The design is a 125-residue nanobody modelled against an SMI1/KNR4 family protein from Euryarchaeota. All structures and binding effects described here are computed, and none has been measured in a laboratory.

Target sequence: MRRNPGNAIANARLELQDVIEEILRKHRIDPGDHNYDMRLRMPTYLDPFTGRIDSYESAGQNGDPILFVKKMGGKFIRMGQYYEMNGDHTSDPVIAMDAGSSYWVPVRIDRAVGDIFCYYNENGRRVMYPDKIEEFMSIQRMFAQKIREQGWLDSGIKLKRK

Starting nanobody: QVQLVESGGGVVQPGRSLRLSCAASGSISGVFVMGWYRQAPGKQRELVASIYVGNGRTNYADSVKGRFTISRDNSKNTMYLQMNSLKPEDTAVYYCYAQKVLGQDYEDNKIKTYWGQGTQVTVSS

Folding the sequences together gives this model.
């Protein structure tokens, strides 16, 4: 039984899907829900004797990144990391997938060095670009590894809803 | 519960070096920062250095900048403090610490600090 390229990808779980679903569940969000908007920050050091928090100036950086995962319309999911402070608006990359089924499907990646579009529509059907799918797979794997290494799975804290 | 085990303290002459180690074990998932405090006789415990688990960002007390280096081996959950150009003023008990978030919602999160037993560093002629 032969599958088109989109179906073959839909039968394998992305590494990024695995880590993001695990994070969502730790924050009591069902990945299958129709809509959600999860935003996480990393904790900062708290001096146990003075109660003062860590100064970003000692690191030479504005704020830690915020991890976001947003699902809309039952299937469109986007994720990335961004900084809120001092005009830093870069979220690079922003990874978008179709999460309408139990296997998330590549859609696009928005990047400063150039966007990736994984498919085009032809006569109501998705037609995948094989070289763009391969590039997507590499980037999502690296992003999943980065998310695990940064400690989001165990240390991320929800931001207040707005 | 997080357990912290320090090693590497001792007695050295001024200008010499020591390397402290701190191995973390137990329920270490969620530890986001590790570091060193020290307490000299008659003084309050003070921050020496810290390192964030996720991004490796470091902080140092002004009195040790350029002489001390904190680092971490992610694969071993072990943190190190390389102390160069030691001075008599560095004489203190050095305590490893780690901080962990107990909650994951912004309004409910609490930070728990875990301490090692301390290791003596003595810098004298």
């Amino acid at each position: 039984m032969r599958r088109n390229p989109g179906n073959a990808i839909a039968n394998a779980r992305l590494e990024l899907q695995d880590v993001i679903e695990e994070i969502l569940r730790k924050h009591r969000i069902d990945p299958g829900d129709h809509n959600y908007d999860m935003r996480l920050r990393m904790p900062t050091y708290l001096d146990p004797f003075t109660g003062r928090i860590d100064s970003y100036e000692s690191a030479g950086q504005n704020g830690d990144p915020i991890l976001f995962v947003k699902k809309m319309g039952g299937k469109f999911i986007r994720m990335g990391q961004y900084y809120e402070m001092n005009g830093d608006h870069t979220s690079d990359p922003v990874i978008a997938m179709d999460a309408g089924s139990s296997y998330w499907v590549p859609v696009r990646i928005d990047r400063a060095v150039g966007d990736i579009f994984c498919y085009y529509n032809e006569n109501g059907r998705r037609v995948m670009y094989p070289d763009k799918i391969e590039e997507f797979m590499s980037i999502q794997r690296m992003f999943a590894q980065k998310i695990r290494e940064q400690g989001w799975l165990d240390s991320g804290i929800k931001l207040k809803r707005k | 519960q997080v357990q912290l085990v320090e090693s590497g303290g001792g007695v050295v002459q001024p200008g010499r070096s020591l390397r402290l180690s701190c191995a973390a074990s137990g329920s270490i998932s969620g530890v986001f920062v590790m570091g060193w405090y020290r307490q000299a006789p008659g003084k309050q415990r003070e921050l020496v250095a810290s390192i964030y688990v996720g991004n490796g960002r470091t902080n140092y007390a002004d009195s040790v900048k350029g002489r001390f280096t904190i680092s971490r081996d992610n694969s071993k959950n072990t943190m190190y403090l390389q102390m160069n150009s030691l001075k008599p003023e560095d004489t203190a008990v050095y305590y490893c610490y780690a901080q962990k978030v107990l909650g994951q919602d912004y309004e409910d999160n609490k930070i728990k600090t875990y301490w090692g037993q301390g290791t003596q560093v003595t810098v004298s002629s």

Residues are numbered sequentially along each chain, not by an antibody scheme. The nanobody sits around the target loop running from M42 to F49. Binder V33, Y37, L47, Y97 and Q99 surround target Y45, while the binder's framework residues Y37, R45 and W115 meet target F49. Of the nanobody's three variable loops, CDR1 hydrogen-bonds to target D154 and S155, CDR2 reaches target T44 and several acidic residues, and CDR3 runs along target I157 to K160.

Problem: The first mutant carries N109P in CDR3, where the asparagine rests against target I157. How does it compare with the starting design?

Solution: It ranks higher and becomes the current lead. Proline keeps the contact with target I157. Its nonpolar ring probably suits that neighbour better than an amide does, and may also stiffen the loop.

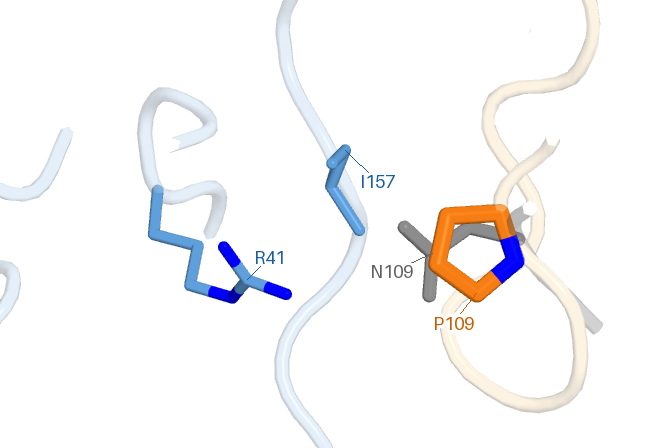
N109P is shown beside target R41 and I157, with the old side chain gray, the new one orange and target residues blue. In every panel, a dashed line is a polar contact in that particular model; the text follows the consensus of the predictions, so the two can differ.

Problem: Y97W and D105Y both alter CDR3. Binder Y97 lies against target Y45, and binder D105 forms a salt bridge with target R28. What do these edits do?

Solution: Together they are expected to enhance affinity, and both are carried forward. The tryptophan still meets target Y45, the new tyrosine lies along target R28 and hydrogen-bonds to it, and binder R57 gains a salt bridge with target D64. Larger aromatic faces may bury more surface, though neither edit can be credited alone.

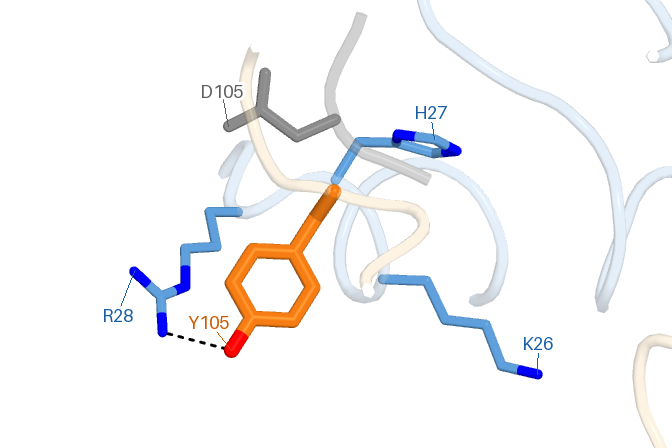
D105Y is shown with target K26, H27 and R28.

Problem: G54L and R57K in CDR2 join P109H and I111G in CDR3. In that order, the old residues graze target Q150, pair with target E57 and D64, contact target I157, and contact target L46. How does this mutant fare?

Solution: It ranks far lower, and its placement on the target is uncertain. Replacing two nonpolar CDR3 contacts may contribute, but the four effects cannot be separated.

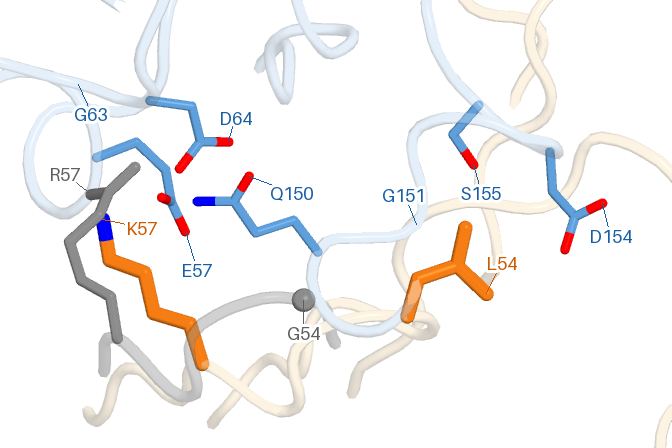
R57K and G54L appear with target E57, D64 and Q150.

Problem: Y52S shrinks a CDR2 tyrosine that leans on target T44 and hydrogen-bonds to the backbone of target Y45. What is the predicted effect?

Solution: The edit is expected to reduce affinity sharply. Serine makes no lasting target contact, and binder Y37 loses its hydrogen bond to target Y45, although it and binder W97 gain contact with target P48. The short side chain probably leaves this part of CDR2 without support.

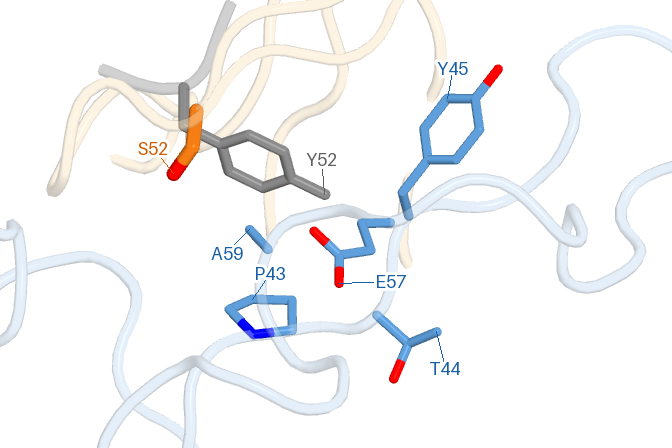
Y52S is drawn with target P43, T44 and Y45.

Problem: G54H and R57T alter the CDR2 residues that skim target Q150 and pair with target E57 and D64. Q99Y and Q104K replace CDR3 glutamines, the first touching target Y45 and L46, the second target L153, D154 and G156. Where does the combination rank?

Solution: Far lower than the current lead, with no reliable binding arrangement. Lost salt bridges or crowding beside target Y45 could each be responsible.

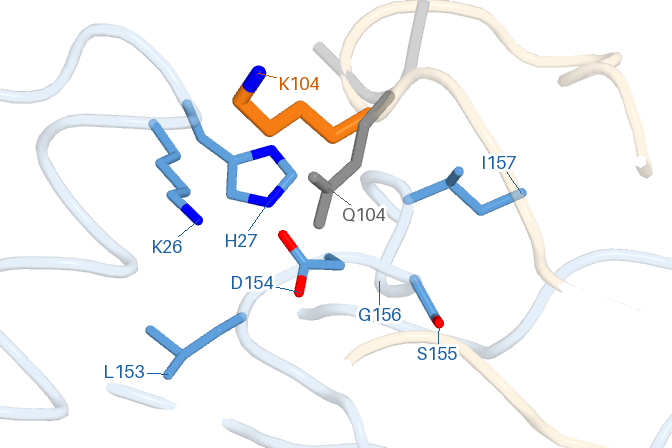
Q104K is shown with target H27, L153, D154 and G156.

Problem: G30S changes a CDR1 glycine with a backbone hydrogen bond to target S155, and Y52N replaces the ring beside target T44 and Y45. What follows?

Solution: The pair is expected to reduce affinity greatly, and no dependable complex emerges. This fits the earlier cost of removing the tyrosine, although G30S may add to it.

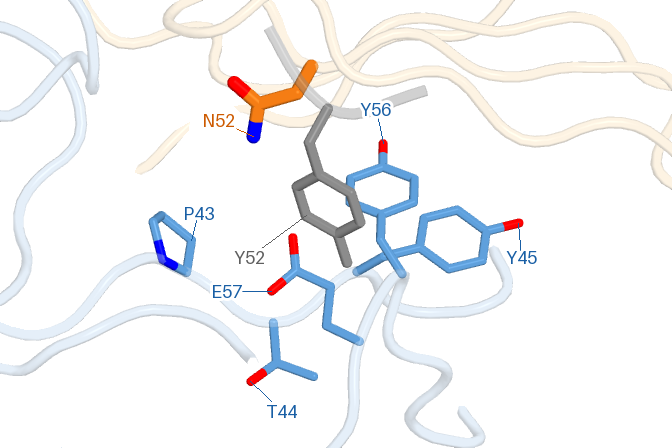
Y52N appears with target T44, Y45 and Y56.

Problem: I111T puts threonine in place of a CDR3 isoleucine that sits against target L46. How does the mutant rank?

Solution: It ranks much lower and cannot be placed with confidence. Threonine keeps the branched shape but is smaller and more polar, so a hydrophobic partner for target L46 probably matters, perhaps also for holding CDR3 in shape.

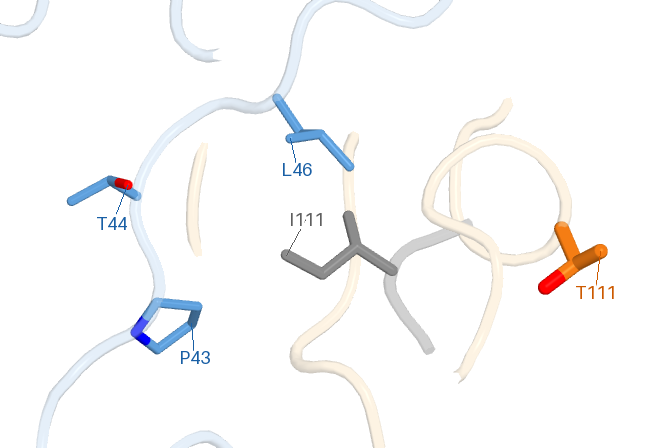
I111T is laid onto the earlier design's pose beside target P43, T44 and L46.

Problem: This mutant combines V31T and F32D in CDR1, N59S in CDR2 and Q104M in CDR3. Binder V31 and N59 only brush target S155 and E57, respectively. Binder F32 covers target P43 and T44, and binder Q104 hydrogen-bonds to the target backbone at L153 and G156. What happens?

Solution: The edits are expected to reduce affinity substantially, and the new contacts are uncertain. F32D is a plausible cause, since it puts a charge where an aromatic ring was packed, but it is not tested alone.

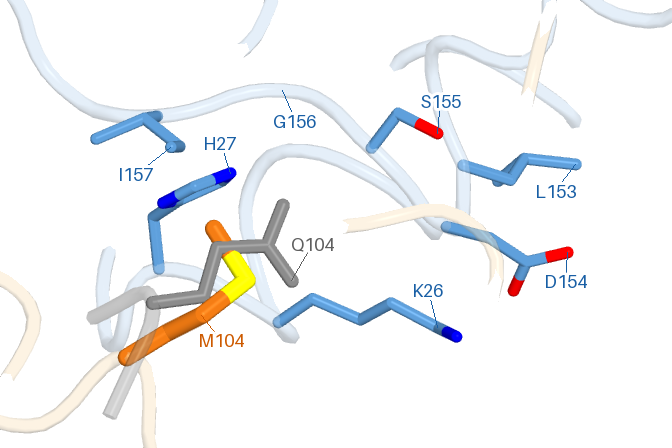
Q104M is drawn with target L153, D154 and G156.

Problem: S50G removes the side chain of a CDR2 serine that has no consistent contact with the target. How does the ranking respond?

Solution: The mutant ranks far lower. Glycine just grazes target Y56, and binder Y52 no longer rests on target T44. The serine may support the shape of CDR2, so a residue can matter without touching the target.

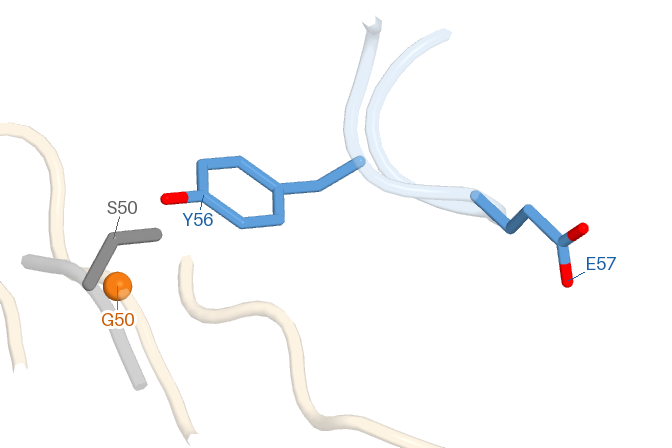
S50G is shown with target Y56 and E57.

Problem: R57Y replaces the CDR2 partner of target E57 and D64. In CDR3, Q99I changes a contact with target Y45 and L46, Y105T one with target R28, and E107D a faint one with target K160. What is the result?

Solution: This set is expected to reduce affinity markedly, and it yields no trustworthy pose. Tyrosine cannot form arginine's salt bridges, nor can isoleucine supply a side-chain hydrogen bond, so several losses may add up.

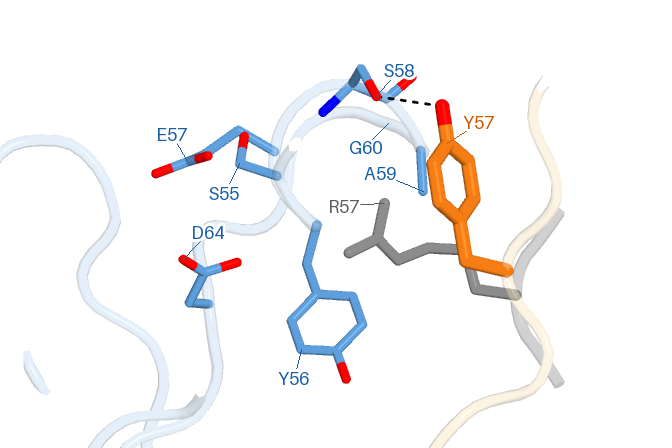
R57Y appears with target E57, A59 and D64.

Problem: V33F enlarges a CDR1 valine that presses against target Y45. How does phenylalanine fare there?

Solution: It ranks far lower, with no well-defined position on the target. Several binder side chains already surround target Y45, and a bulky, rigid ring probably does not fit among them.

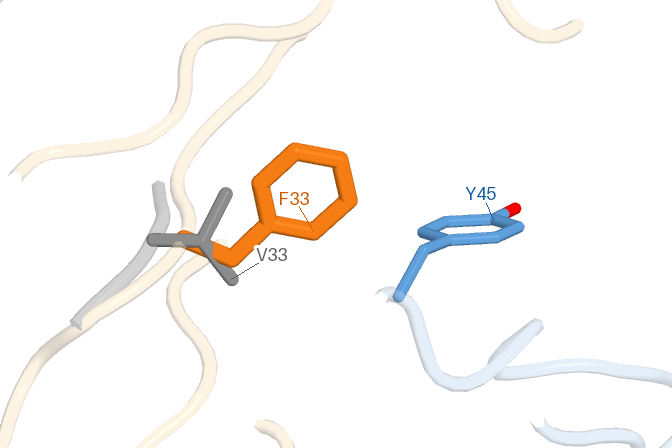
V33F is shown beside target Y45.

Problem: W97Y and Y105D restore the starting CDR3 residues facing target Y45 and R28. With them, Q104P replaces the glutamine touching target L153, D154 and G156, and T113P the threonine against target P48. Where does this mutant land?

Solution: It ranks lower. Binder Y97 still meets target Y45, binder D105 regains its salt bridge with target R28, and binder P104 makes a backbone hydrogen bond to target H27. However, binder P113 leaves target P48 and binder I111 leaves target L46. Those losses, along with undoing a favourable pair of edits, may explain the drop.

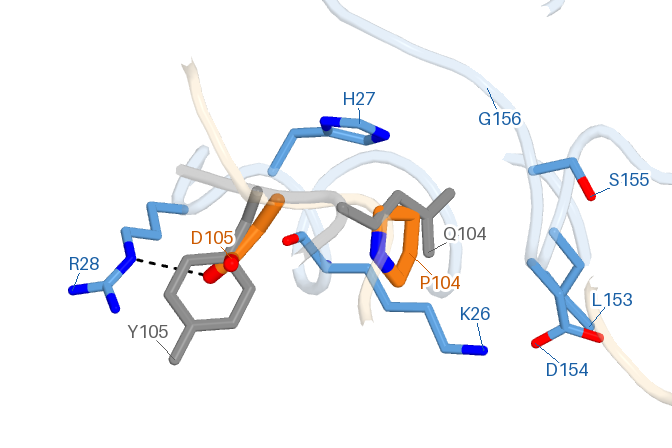
Q104P and Y105D are drawn with target H27, R28 and D154.

Problem: F32P and Y52P replace the rings along target P43 to Y45, G54R adds a side chain near target Q150, and Y105D changes the partner of target R28. What is predicted?

Solution: The combination is expected to reduce affinity heavily, and its binding geometry is unresolved. Three aromatic contacts go at once and the prolines may distort CDR1 and CDR2, so no single cause stands out.

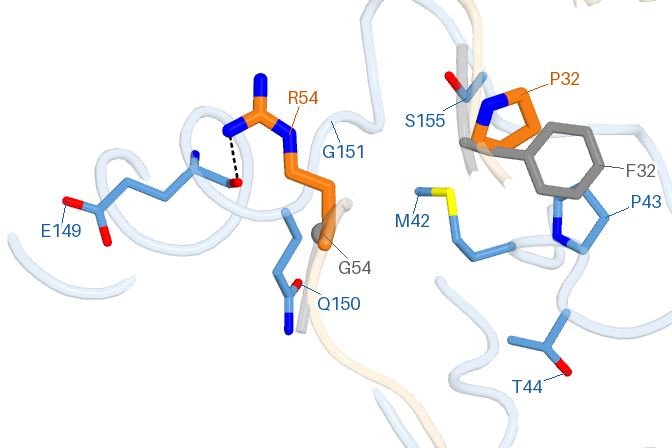
F32P and G54R appear with target M42, P43, T44 and Q150.

Problem: Y52N, at the CDR2 contact with target T44 and Y45, now comes with T113V, at the CDR3 contact with target P48. How do they rank?

Solution: They rank far lower. Valine keeps the contact with target P48, but asparagine moves against target Y56. Binder F32 parts from target T44, and target Y45 loses both its hydrogen bond with binder Y37 and its packing with binder L47. Removing the ring with nothing to compensate seems to loosen the modelled hold on the whole loop.

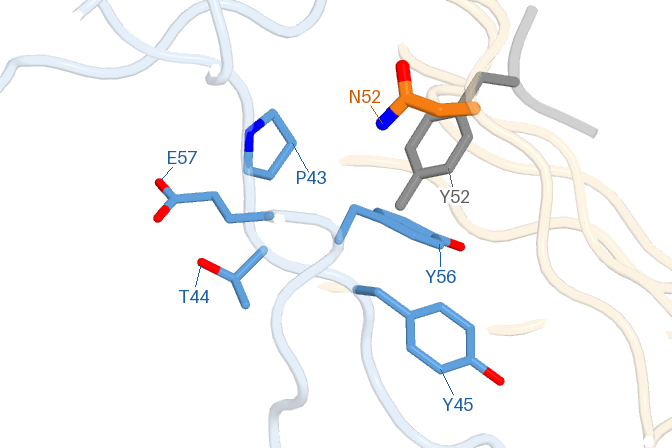
Y52N is shown with target T44, Y45, Y56 and E57.

Problem: G54H alone adds a ring to the CDR2 glycine that skims target Q150. What does it do?

Solution: The mutant ranks about the same, so the current lead stays. Histidine contacts target M42, P65 and Q150 and hydrogen-bonds to target D64. Elsewhere, binder E107 settles against target K160, while binder Q104 loses its bond to target G156. There is evidently room for a ring, though the contacts do not explain why it brings no gain.

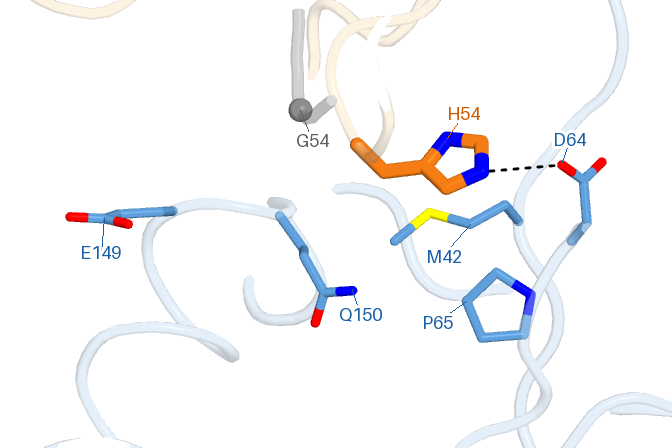
G54H is drawn with target M42, D64, P65 and Q150.

Problem: Y52H puts histidine in place of the CDR2 tyrosine that rests on target T44 and bonds to the backbone of target Y45. How does this exchange of rings fare?

Solution: It ranks far lower. Histidine only brushes target P43, while binder Y37 gains contact with target P48. The smaller, more polar ring probably cannot span the distance to the tyrosine's partners.

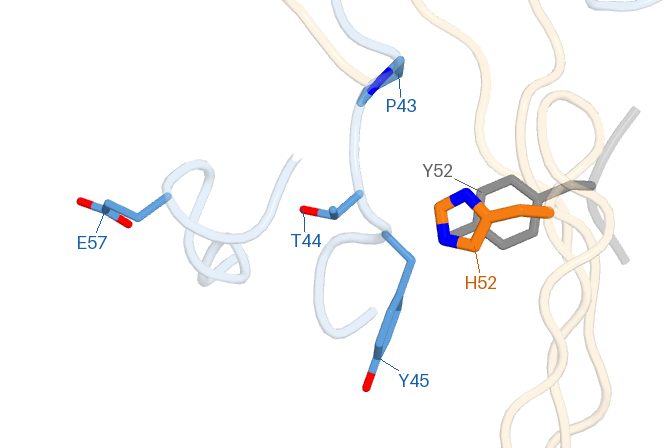
Y52H appears with target P43, T44, Y45 and E57.

Problem: V33L changes the CDR1 contact with target Y45. Y52N and G54Y change the CDR2 residues beside target T44 and Q150, respectively, and Q104P replaces the CDR3 glutamine bonded to target L153 and G156. How does this mutant compare?

Solution: It ranks higher, and all four edits pass into the current lead. Binder L33 stays against target Y45, while binder N52 and P104 make no persistent contact. Binder Y54 lies against target M42, Q150, G151 and S155, hydrogen-bonding to the last. Binder Y105 also reaches target K26, and binder D108 forms a salt bridge with target K160. The new tyrosine may replace the CDR2 anchor lost at position 52, which would explain why Y52N is tolerated here, but no mutant isolates that effect.

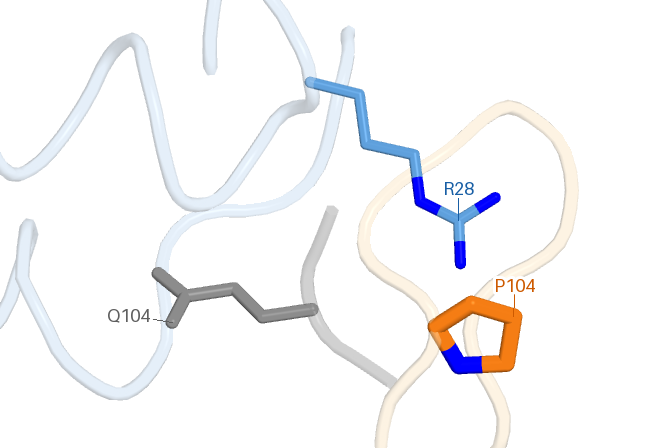
Q104P is shown near target R28, with the old binder laid onto the new pose.

Problem: G30S alters the CDR1 glycine bonded to target S155. In CDR3, Q99A shortens the partner of target Y45 and L46, V101I enlarges that of target P43, S155 and I157, and P109I changes another contact with target I157. What is the effect?

Solution: The edits are expected to reduce affinity considerably, and the nanobody shifts on the target. Binder A99 scarcely reaches target L46, binder I101 no longer meets target I157, and binder F32 leaves target T44. Target Y45 loses its packing with binder L33 and its hydrogen bond with binder Y37. The glutamine may have kept the target loop aligned, though any of the edits could contribute.

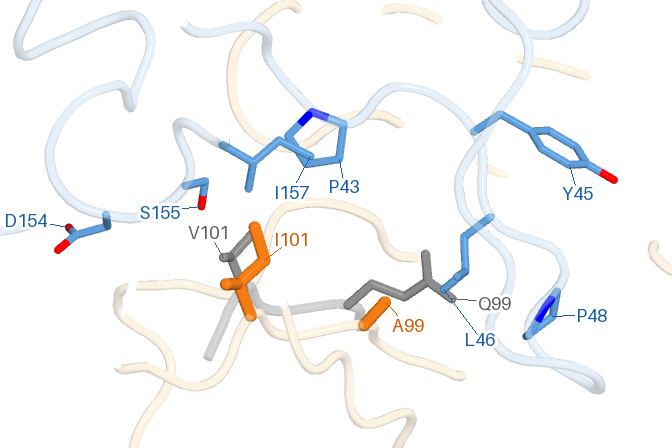
V101I and Q99A are drawn with target P43, Y45, L46, S155 and I157.

The best design overall carries V33L, Y52N, G54Y, Y97W, Q104P, D105Y and N109P. It ranks far higher than the start, and its interface is predicted with confidence.

Final nanobody: QVQLVESGGGVVQPGRSLRLSCAASGSISGVFLMGWYRQAPGKQRELVASINVYNGRTNYADSVKGRFTISRDNSKNTMYLQMNSLKPEDTAVYYCWAQKVLGPYYEDPKIKTYWGQGTQVTVSS

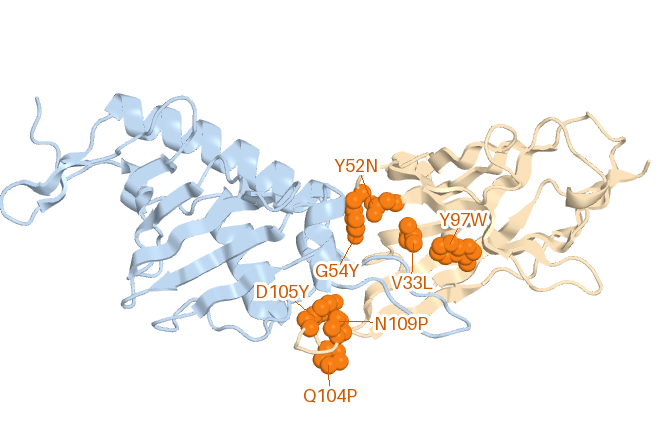
The whole final complex is shown with the target pale blue, the binder pale orange and the side chains that differ from the start as orange spheres.

The predictions favor a binder that encloses the target loop around Y45. That calls for a medium aliphatic residue at binder position 33, aromatics at 32 and 97, and a glutamine at 99 to reach the backbone of target L46. Binder I111 supplies a hydrophobic partner for that leucine, while binder framework residues Y37, R45, L47 and W115 cover target Y45, P48 and F49. CDR2 appears to need a tyrosine anchor, either at 52 or, with the accompanying edits, at 54. Around the edge, the favored design sets binder P109 against target I157, binder Y105 against target K26 and H27, and binder R57 and D108 opposite the charges of target D64 and K160.

The predictions argue against phenylalanine at binder position 33, glycine at 50, a small polar residue at 111, and removing the tyrosine at 52 without another anchor. Every mutant that changes binder F32, R57 or Q99 also ranks far lower, so these are best kept, although each is only ever changed alongside other edits.